User: The target is a SufE family protein from Eubacterium: MDTIAEKQTELIELYNGLDDSIMQYEFLLQLAGEVPVPEAAEKSEDTKIHNCQTDSWFIMKQAEGRFYLNVDSDALLIRGVLSIFAYLLDGRTLDEILDTPIDFMEKTTVREQLSISRFSVLSELPDMIYQFCKNQKNHK

The starting nanobody, numbered sequentially rather than by an antibody scheme, is: EVQLQASGGGLVQAGGSLRLSCAASRSIANFFKVGWYRQAPGKQRELVASITRQGSLKYPDSVKGRFAISRDNAENTVYLQMNSLKPEDTAVYYCNTRVTLFREFWGQGTQVTVSS

Predicted structure:
């Protein structure tokens, strides 16, 4: 299995191919229940997603040139969306991430499950990820 | 849990054909993706064929045009038709399912040996 781009294309097809918005909602809730739960100590103000009404965490780490991501949220729907980032990106090299557009939110009907403010906050996460990866490559 | 039982391997002469079967313990209709992988001694496991829930197919160049994956949702079975077999196709073949984004299951392997 394969590139981030191929995984993202397959996910977009899966999500958009679900019968209706109720099934899409249930898919996101199922992901929220399956994503690994981070340690309580890792859920700090430094890993919290700012400007999000519901407490949510996006825990990024780098080891040996690879990106690692743990996610959590007190809102199951947000946790489900965050888990898609983890599915696509966890364990990938910094270079592959930097070379790949992360655009599933624009190419799926996920936005229809989210308030305007939630969608706006979560849509900024790809830029935050890219900034983290760039900083890790430049860090001594 | 999903249990997968692969069968249909064996010894075949170069140029011959085999059909592998993978029986699933439950319905495969809603699985995100099903596929076949192979591993030769001393090599990494590699994708041979996959089919997504939406019907998208994937084959590496080494088998494209010779191998065909299919599924029978009524029988909960995935097939790999292997034609024009070559000695380099010799490997243990594994079936695999991805039930959801985070849940993946593997079958036991079935040996395919292609003699020259």

Expert: All structures and binding outcomes here are predictions, with no experiments behind them.

User: What happens to binding if we go with Val34Leu and Gln54Met in the nanobody?

Expert: Predicted binding is roughly unchanged, so the starting design stays the baseline. Neither side chain at binder position 34 holds a target contact. In CDR2, Met54 rests against target Leu14 and Gly17 as glutamine does, and neighboring Arg53 now meets Leu14.

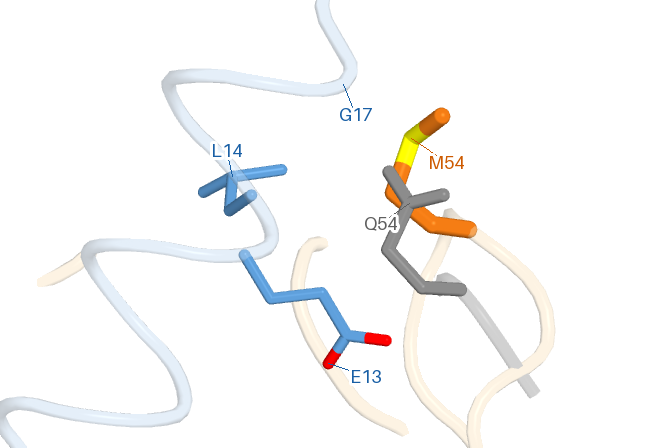
Gln54Met is shown with the old side chain gray, the new one orange, and target Glu13, Leu14 and Gly17 blue. Here and below, any dashes link polar atoms that lie close in one sampled model; the text goes by what most predictions agree on, which may be fewer bonds.

User: True or false: relative to the baseline, Phe32Thr with Thr100Val would favor binding.

Expert: True, predicted binding improves, and this becomes the baseline. In CDR1, Thr32 keeps the contact with target Leu14. In CDR3, Thr100 touches and hydrogen-bonds to target Glu34, whereas Val100 holds it through the backbone and also reaches Phe27, Gln30 and Leu31. A nonpolar side chain plausibly suits that patch, though neither mutation is tested alone.

Binder Arg98 also gains a salt bridge to target Glu10 and a hydrogen bond to Tyr87. Binder Leu101 adds a backbone hydrogen bond to target Glu34, while Ser56 loses its bond to target Glu13.

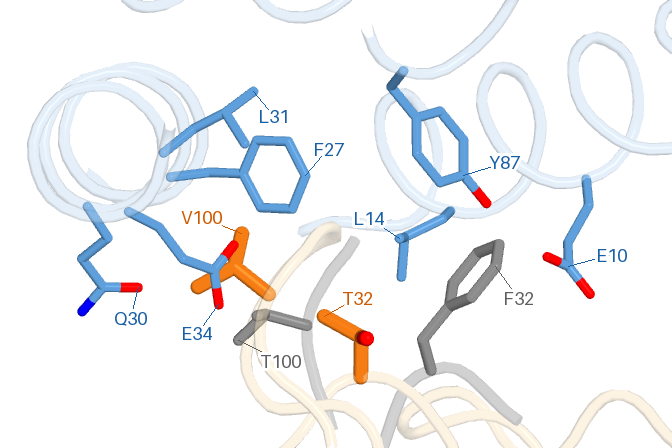
Thr100Val and Phe32Thr appear with target Leu14, Phe27, Gln30, Leu31 and Glu34.

User: If Arg53His and Phe102Pro were the only differences from the baseline, would binding remain the same?

Expert: No, it is predicted to fall sharply, and the baseline stays. Binder Arg53 only grazes target Leu18 and Met23, but Phe102 nestles among target Leu31, Glu34, Val35, Pro36, Ser83 and Tyr87, with a backbone hydrogen bond to Glu34. The variant cannot be placed reliably. Proline lacks both the aromatic ring and the backbone NH, a plausible cause, although His53 may contribute.

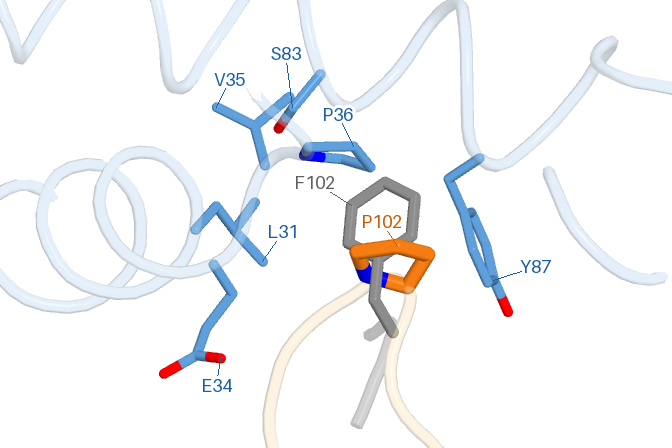
Phe102Pro is drawn among target Leu31, Glu34, Val35, Pro36, Ser83 and Tyr87.

User: Is the effect of Arg98Phe with Phe102Leu on affinity positive, negative, or null?

Expert: Strongly negative in the prediction, so neither is kept. No dependable complex emerges. Phenylalanine cannot reproduce Arg98's polar bonds to target Glu10 and Tyr87, and leucine may underfill Phe102's site. Either could be responsible.

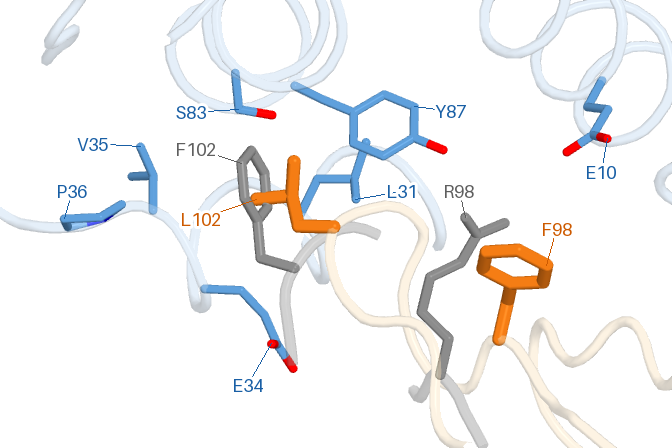
Phe102Leu and Arg98Phe appear with target Glu10, Leu31, Glu34 and Tyr87.

User: What happens to binding with Gln54Tyr?

Expert: Predicted binding gets weaker, so Gln54 stays. Glutamine lies against target Leu14 and Gly17 and hydrogen-bonds to the Leu14 backbone. Tyrosine trades all this for contact with Leu18, suggesting that its ring is too bulky to sit close to the helix.

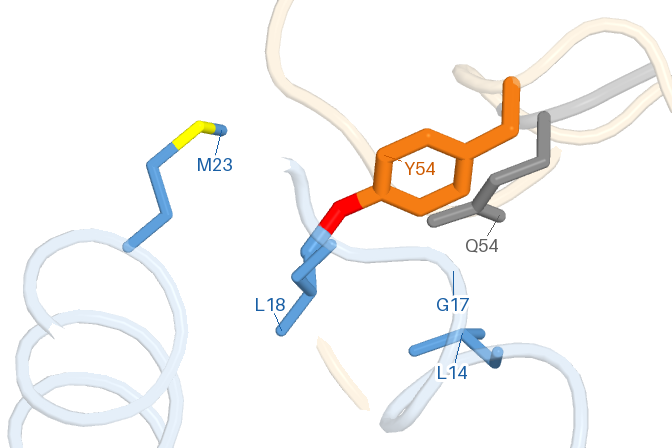
Gln54Tyr is shown beside target Leu14, Gly17, Leu18 and Met23.

User: True or false: Ser56Asp would favor binding.

Expert: False; it is expected to disfavor binding greatly and is dropped. Binder Ser56 has no persistent contact in this baseline, and the variant's placement is uncertain, so contacts don't explain the loss. Repulsion from nearby target Glu13 is a reasonable inference.

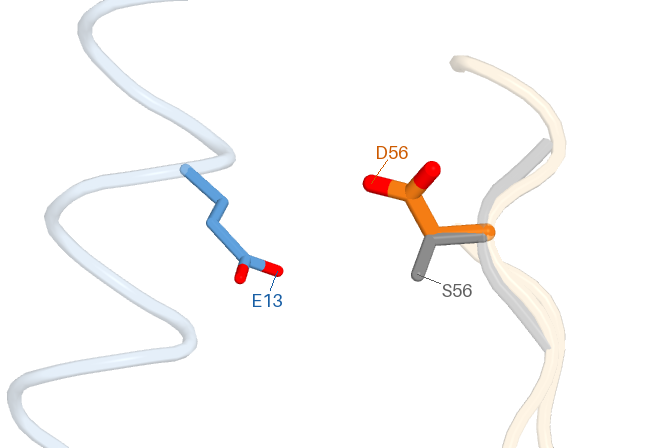
Ser56Asp is overlaid on the baseline's pose, next to target Glu13.

User: If Gln54Val were the only difference, would binding remain the same?

Expert: No, predicted binding increases greatly, making this the baseline. Valine gives up glutamine's hydrogen bond but keeps target Leu14 and Gly17 and adds Leu18. Binder Thr52 now touches target Glu10, Ser56 regains its bond to target Glu13, and Phe102 reaches target Ala86. With methionine neutral in an earlier pair and tyrosine unfavorable, compact shape seems to matter beyond hydrophobicity.

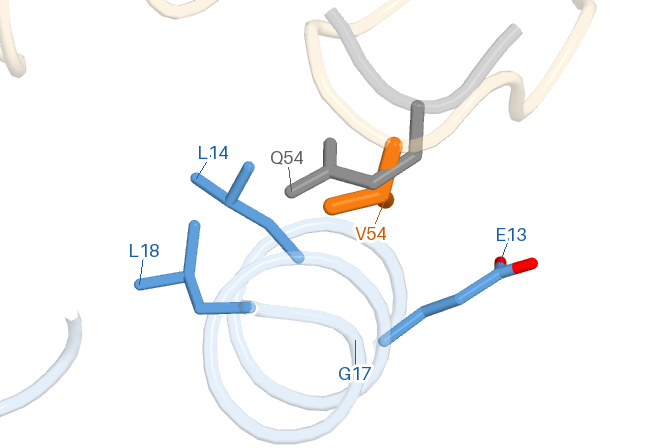
Gln54Val is drawn against target Glu13, Leu14, Gly17 and Leu18.

User: Is the effect of Thr52Phe with Val100Thr positive, negative, or null?

Expert: Negative, with a large predicted loss, so the baseline holds. The variant has no trustworthy bound arrangement. A ring replacing binder Thr52 may crowd target Glu10, while Thr100 returns a hydroxyl to the patch around target Phe27 and Leu31. Their effects cannot be separated.

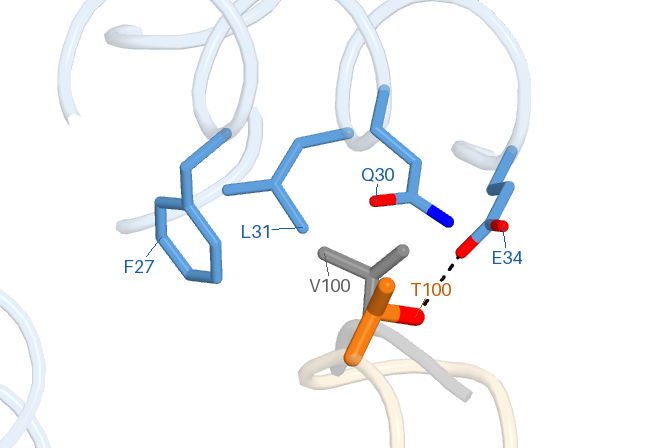
Val100Thr appears with target Phe27, Gln30, Leu31 and Glu34.

User: What happens if we go with Arg98Glu and Phe102Ile?

Expert: Modelled binding gets much weaker, and both are discarded. The new contacts are uncertain, but glutamate puts a negative charge where arginine pairs with target Glu10. Isoleucine may also cover target Leu31 and Tyr87 less well than Phe102's flat ring.

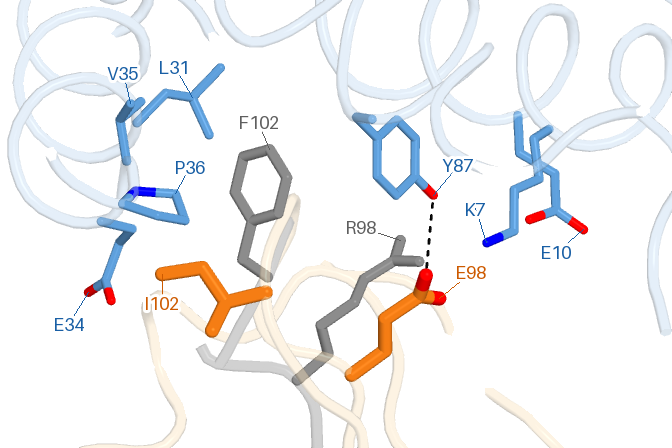
Phe102Ile and Arg98Glu are shown with target Lys7, Glu10, Leu31, Glu34 and Tyr87.

User: True or false: Val54Lys with Leu101Tyr would favor binding.

Expert: False; predicted binding is far weaker, and neither carries forward. The nanobody finds no convincing position. Lysine brings charge to Val54's nonpolar site, and tyrosine may be too large for Leu101's place among target Leu11, Phe27, Leu31 and Tyr87.

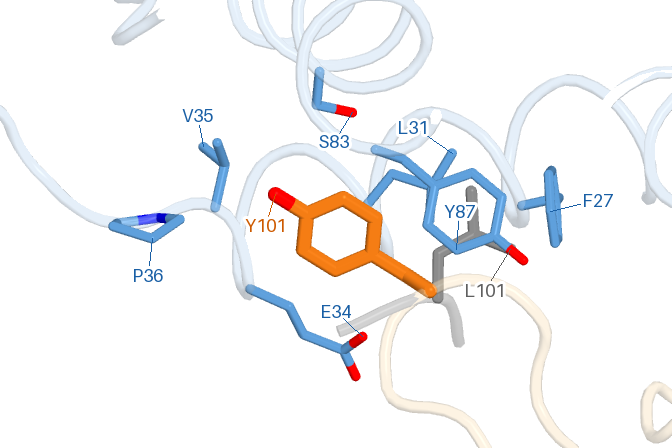
Leu101Tyr is drawn near target Phe27, Leu31, Glu34 and Tyr87.

User: If Arg103Asn were the only difference, would binding remain the same?

Expert: Yes, it is predicted to stay about the same, so the baseline keeps arginine. Both residues touch target Glu34 and form a backbone hydrogen bond with it, suggesting that the positive charge is dispensable. Binder Phe102 loses contact with target Ser83 at no evident cost.

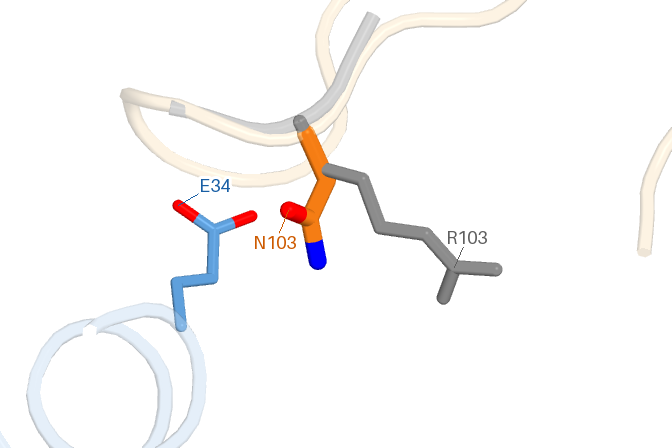
Arg103Asn is shown beside target Glu34.

User: Is the effect of Val100Ala with Leu101Ile positive, negative, or null?

Expert: Strongly negative for computed affinity, so both are dropped. Ala100 loses target Phe27 and Leu31, and Ile101 loses target Leu11 and Phe27. Binder Phe102 also slips off target Leu31. The backbone bonds to target Glu34 survive and binder Val99 now touches it, so lost hydrophobic packing is the likely cause.

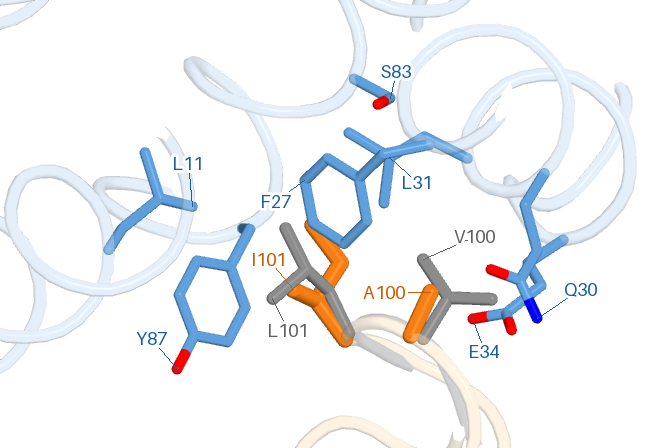
Leu101Ile and Val100Ala appear among target Leu11, Phe27, Leu31, Glu34 and Tyr87.

User: What happens to binding with Val54Leu and Arg98Ser?

Expert: It is predicted to weaken greatly, leaving the baseline in place. The bound geometry is unresolved. Serine is probably too short to replace Arg98's links to target Glu10 and Tyr87, and leucine may fit less snugly than valine near target Gly17.

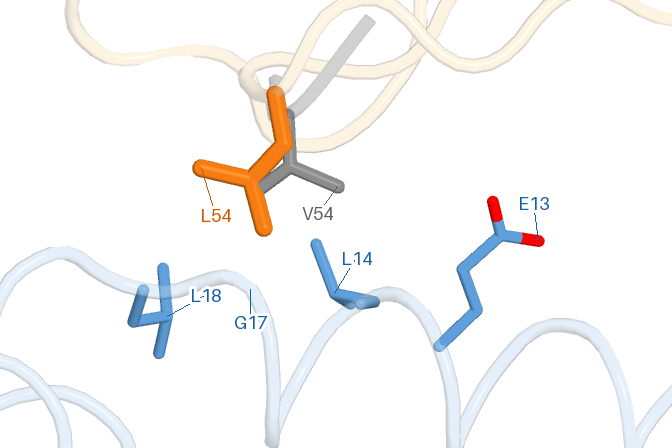
Val54Leu is overlaid on the baseline's pose beside target Glu13, Leu14, Gly17 and Leu18.

User: True or false: Arg53Lys with Arg103Asn would favor binding.

Expert: True, predicted binding improves, and both enter the baseline. Lys53 touches target Leu18 as arginine does, Asn103 keeps the interactions with target Glu34, and binder Phe102 loses target Ser83. Since Arg103Asn alone is neutral, Lys53 appears to help, by itself or in combination, but the contacts don't show why.

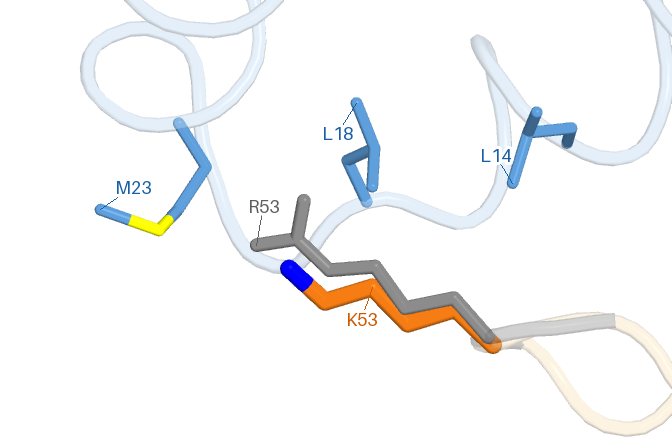
Arg53Lys is drawn with target Leu14, Leu18 and Met23.

User: If Thr32Phe and Asn103Arg were the only differences, would binding remain the same?

Expert: No, computed binding drops steeply, and the baseline stands. Phe32 adds target Leu18 to threonine's Leu14 and Phe27, Arg103 retains target Glu34, and Phe102 regains target Ser83. However, binder Thr52, Ser56 and Lys58 lose their respective links to target Glu10, Glu13 and Glu6. The larger ring may pry CDR2 away, though it is not tested alone.

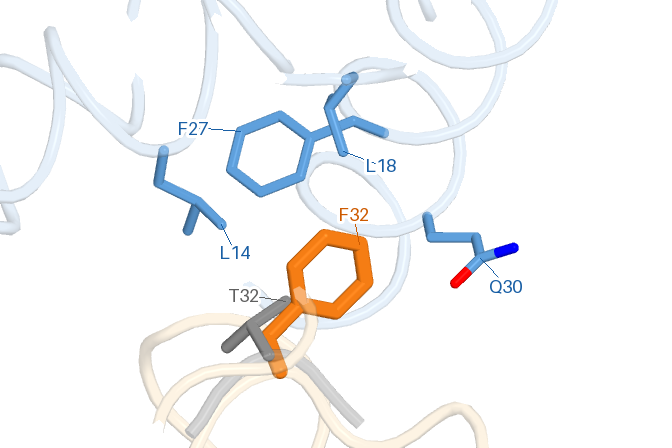
Thr32Phe appears with target Leu14, Leu18, Phe27 and Gln30.

User: Is the effect of Ser56Leu with Leu101Thr positive, negative, or null?

Expert: The predicted effect is strongly negative, so neither is kept. There is no reliable complex to inspect. Leucine cannot make Ser56's side-chain hydrogen bond to target Glu13, and small, polar threonine probably fills Leu101's hydrophobic site poorly.

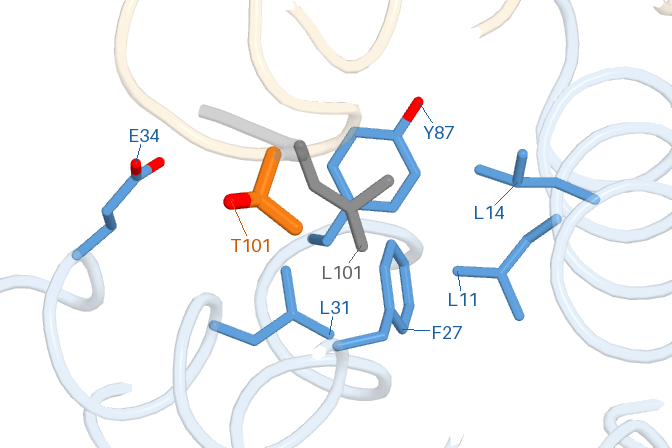
Leu101Thr is shown among target Leu11, Phe27, Leu31 and Tyr87.

User: Which design is best overall?

Expert: The one carrying Phe32Thr, Arg53Lys, Gln54Val, Thr100Val and Arg103Asn. Its interface is confidently modelled, and it is predicted to bind far better than the start: EVQLQASGGGLVQAGGSLRLSCAASRSIANFTKVGWYRQAPGKQRELVASITKVGSLKYPDSVKGRFAISRDNAENTVYLQMNSLKPEDTAVYYCNTRVVLFNEFWGQGTQVTVSS

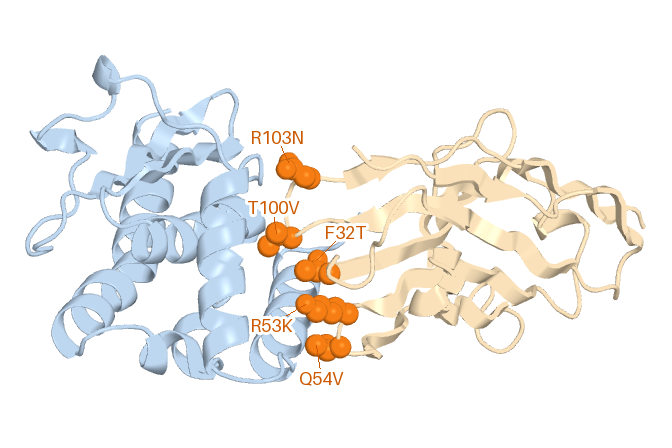
The final complex shows the target in pale blue, the binder in pale orange, and side chains changed from the start as orange spheres.

User: What does this target want from a binder?

Expert: The predictions favor a hydrophobic CDR3, with Val100, Leu101 and Phe102 covering the patch around target Phe27, Leu31 and Tyr87 while the loop's backbone hydrogen-bonds to Glu34. Binder position 103 accepts asparagine or arginine. Near target Leu14 and Leu18, they favor compact Val54 alongside Thr32 and Lys53.

The target's acidic residues pair with positive or polar partners: binder Lys33 and Arg98 with Glu10, binder Lys58 with Asp2 and Glu6, and binder Ser56 with Glu13.

In the binder, the predictions disfavor tyrosine at 54 and aspartate at 56. On the less certain evidence of paired mutations, they also discourage bulky rings at 32 or 52, a smaller or polar residue at 100, and replacing Arg98, Leu101 or Phe102.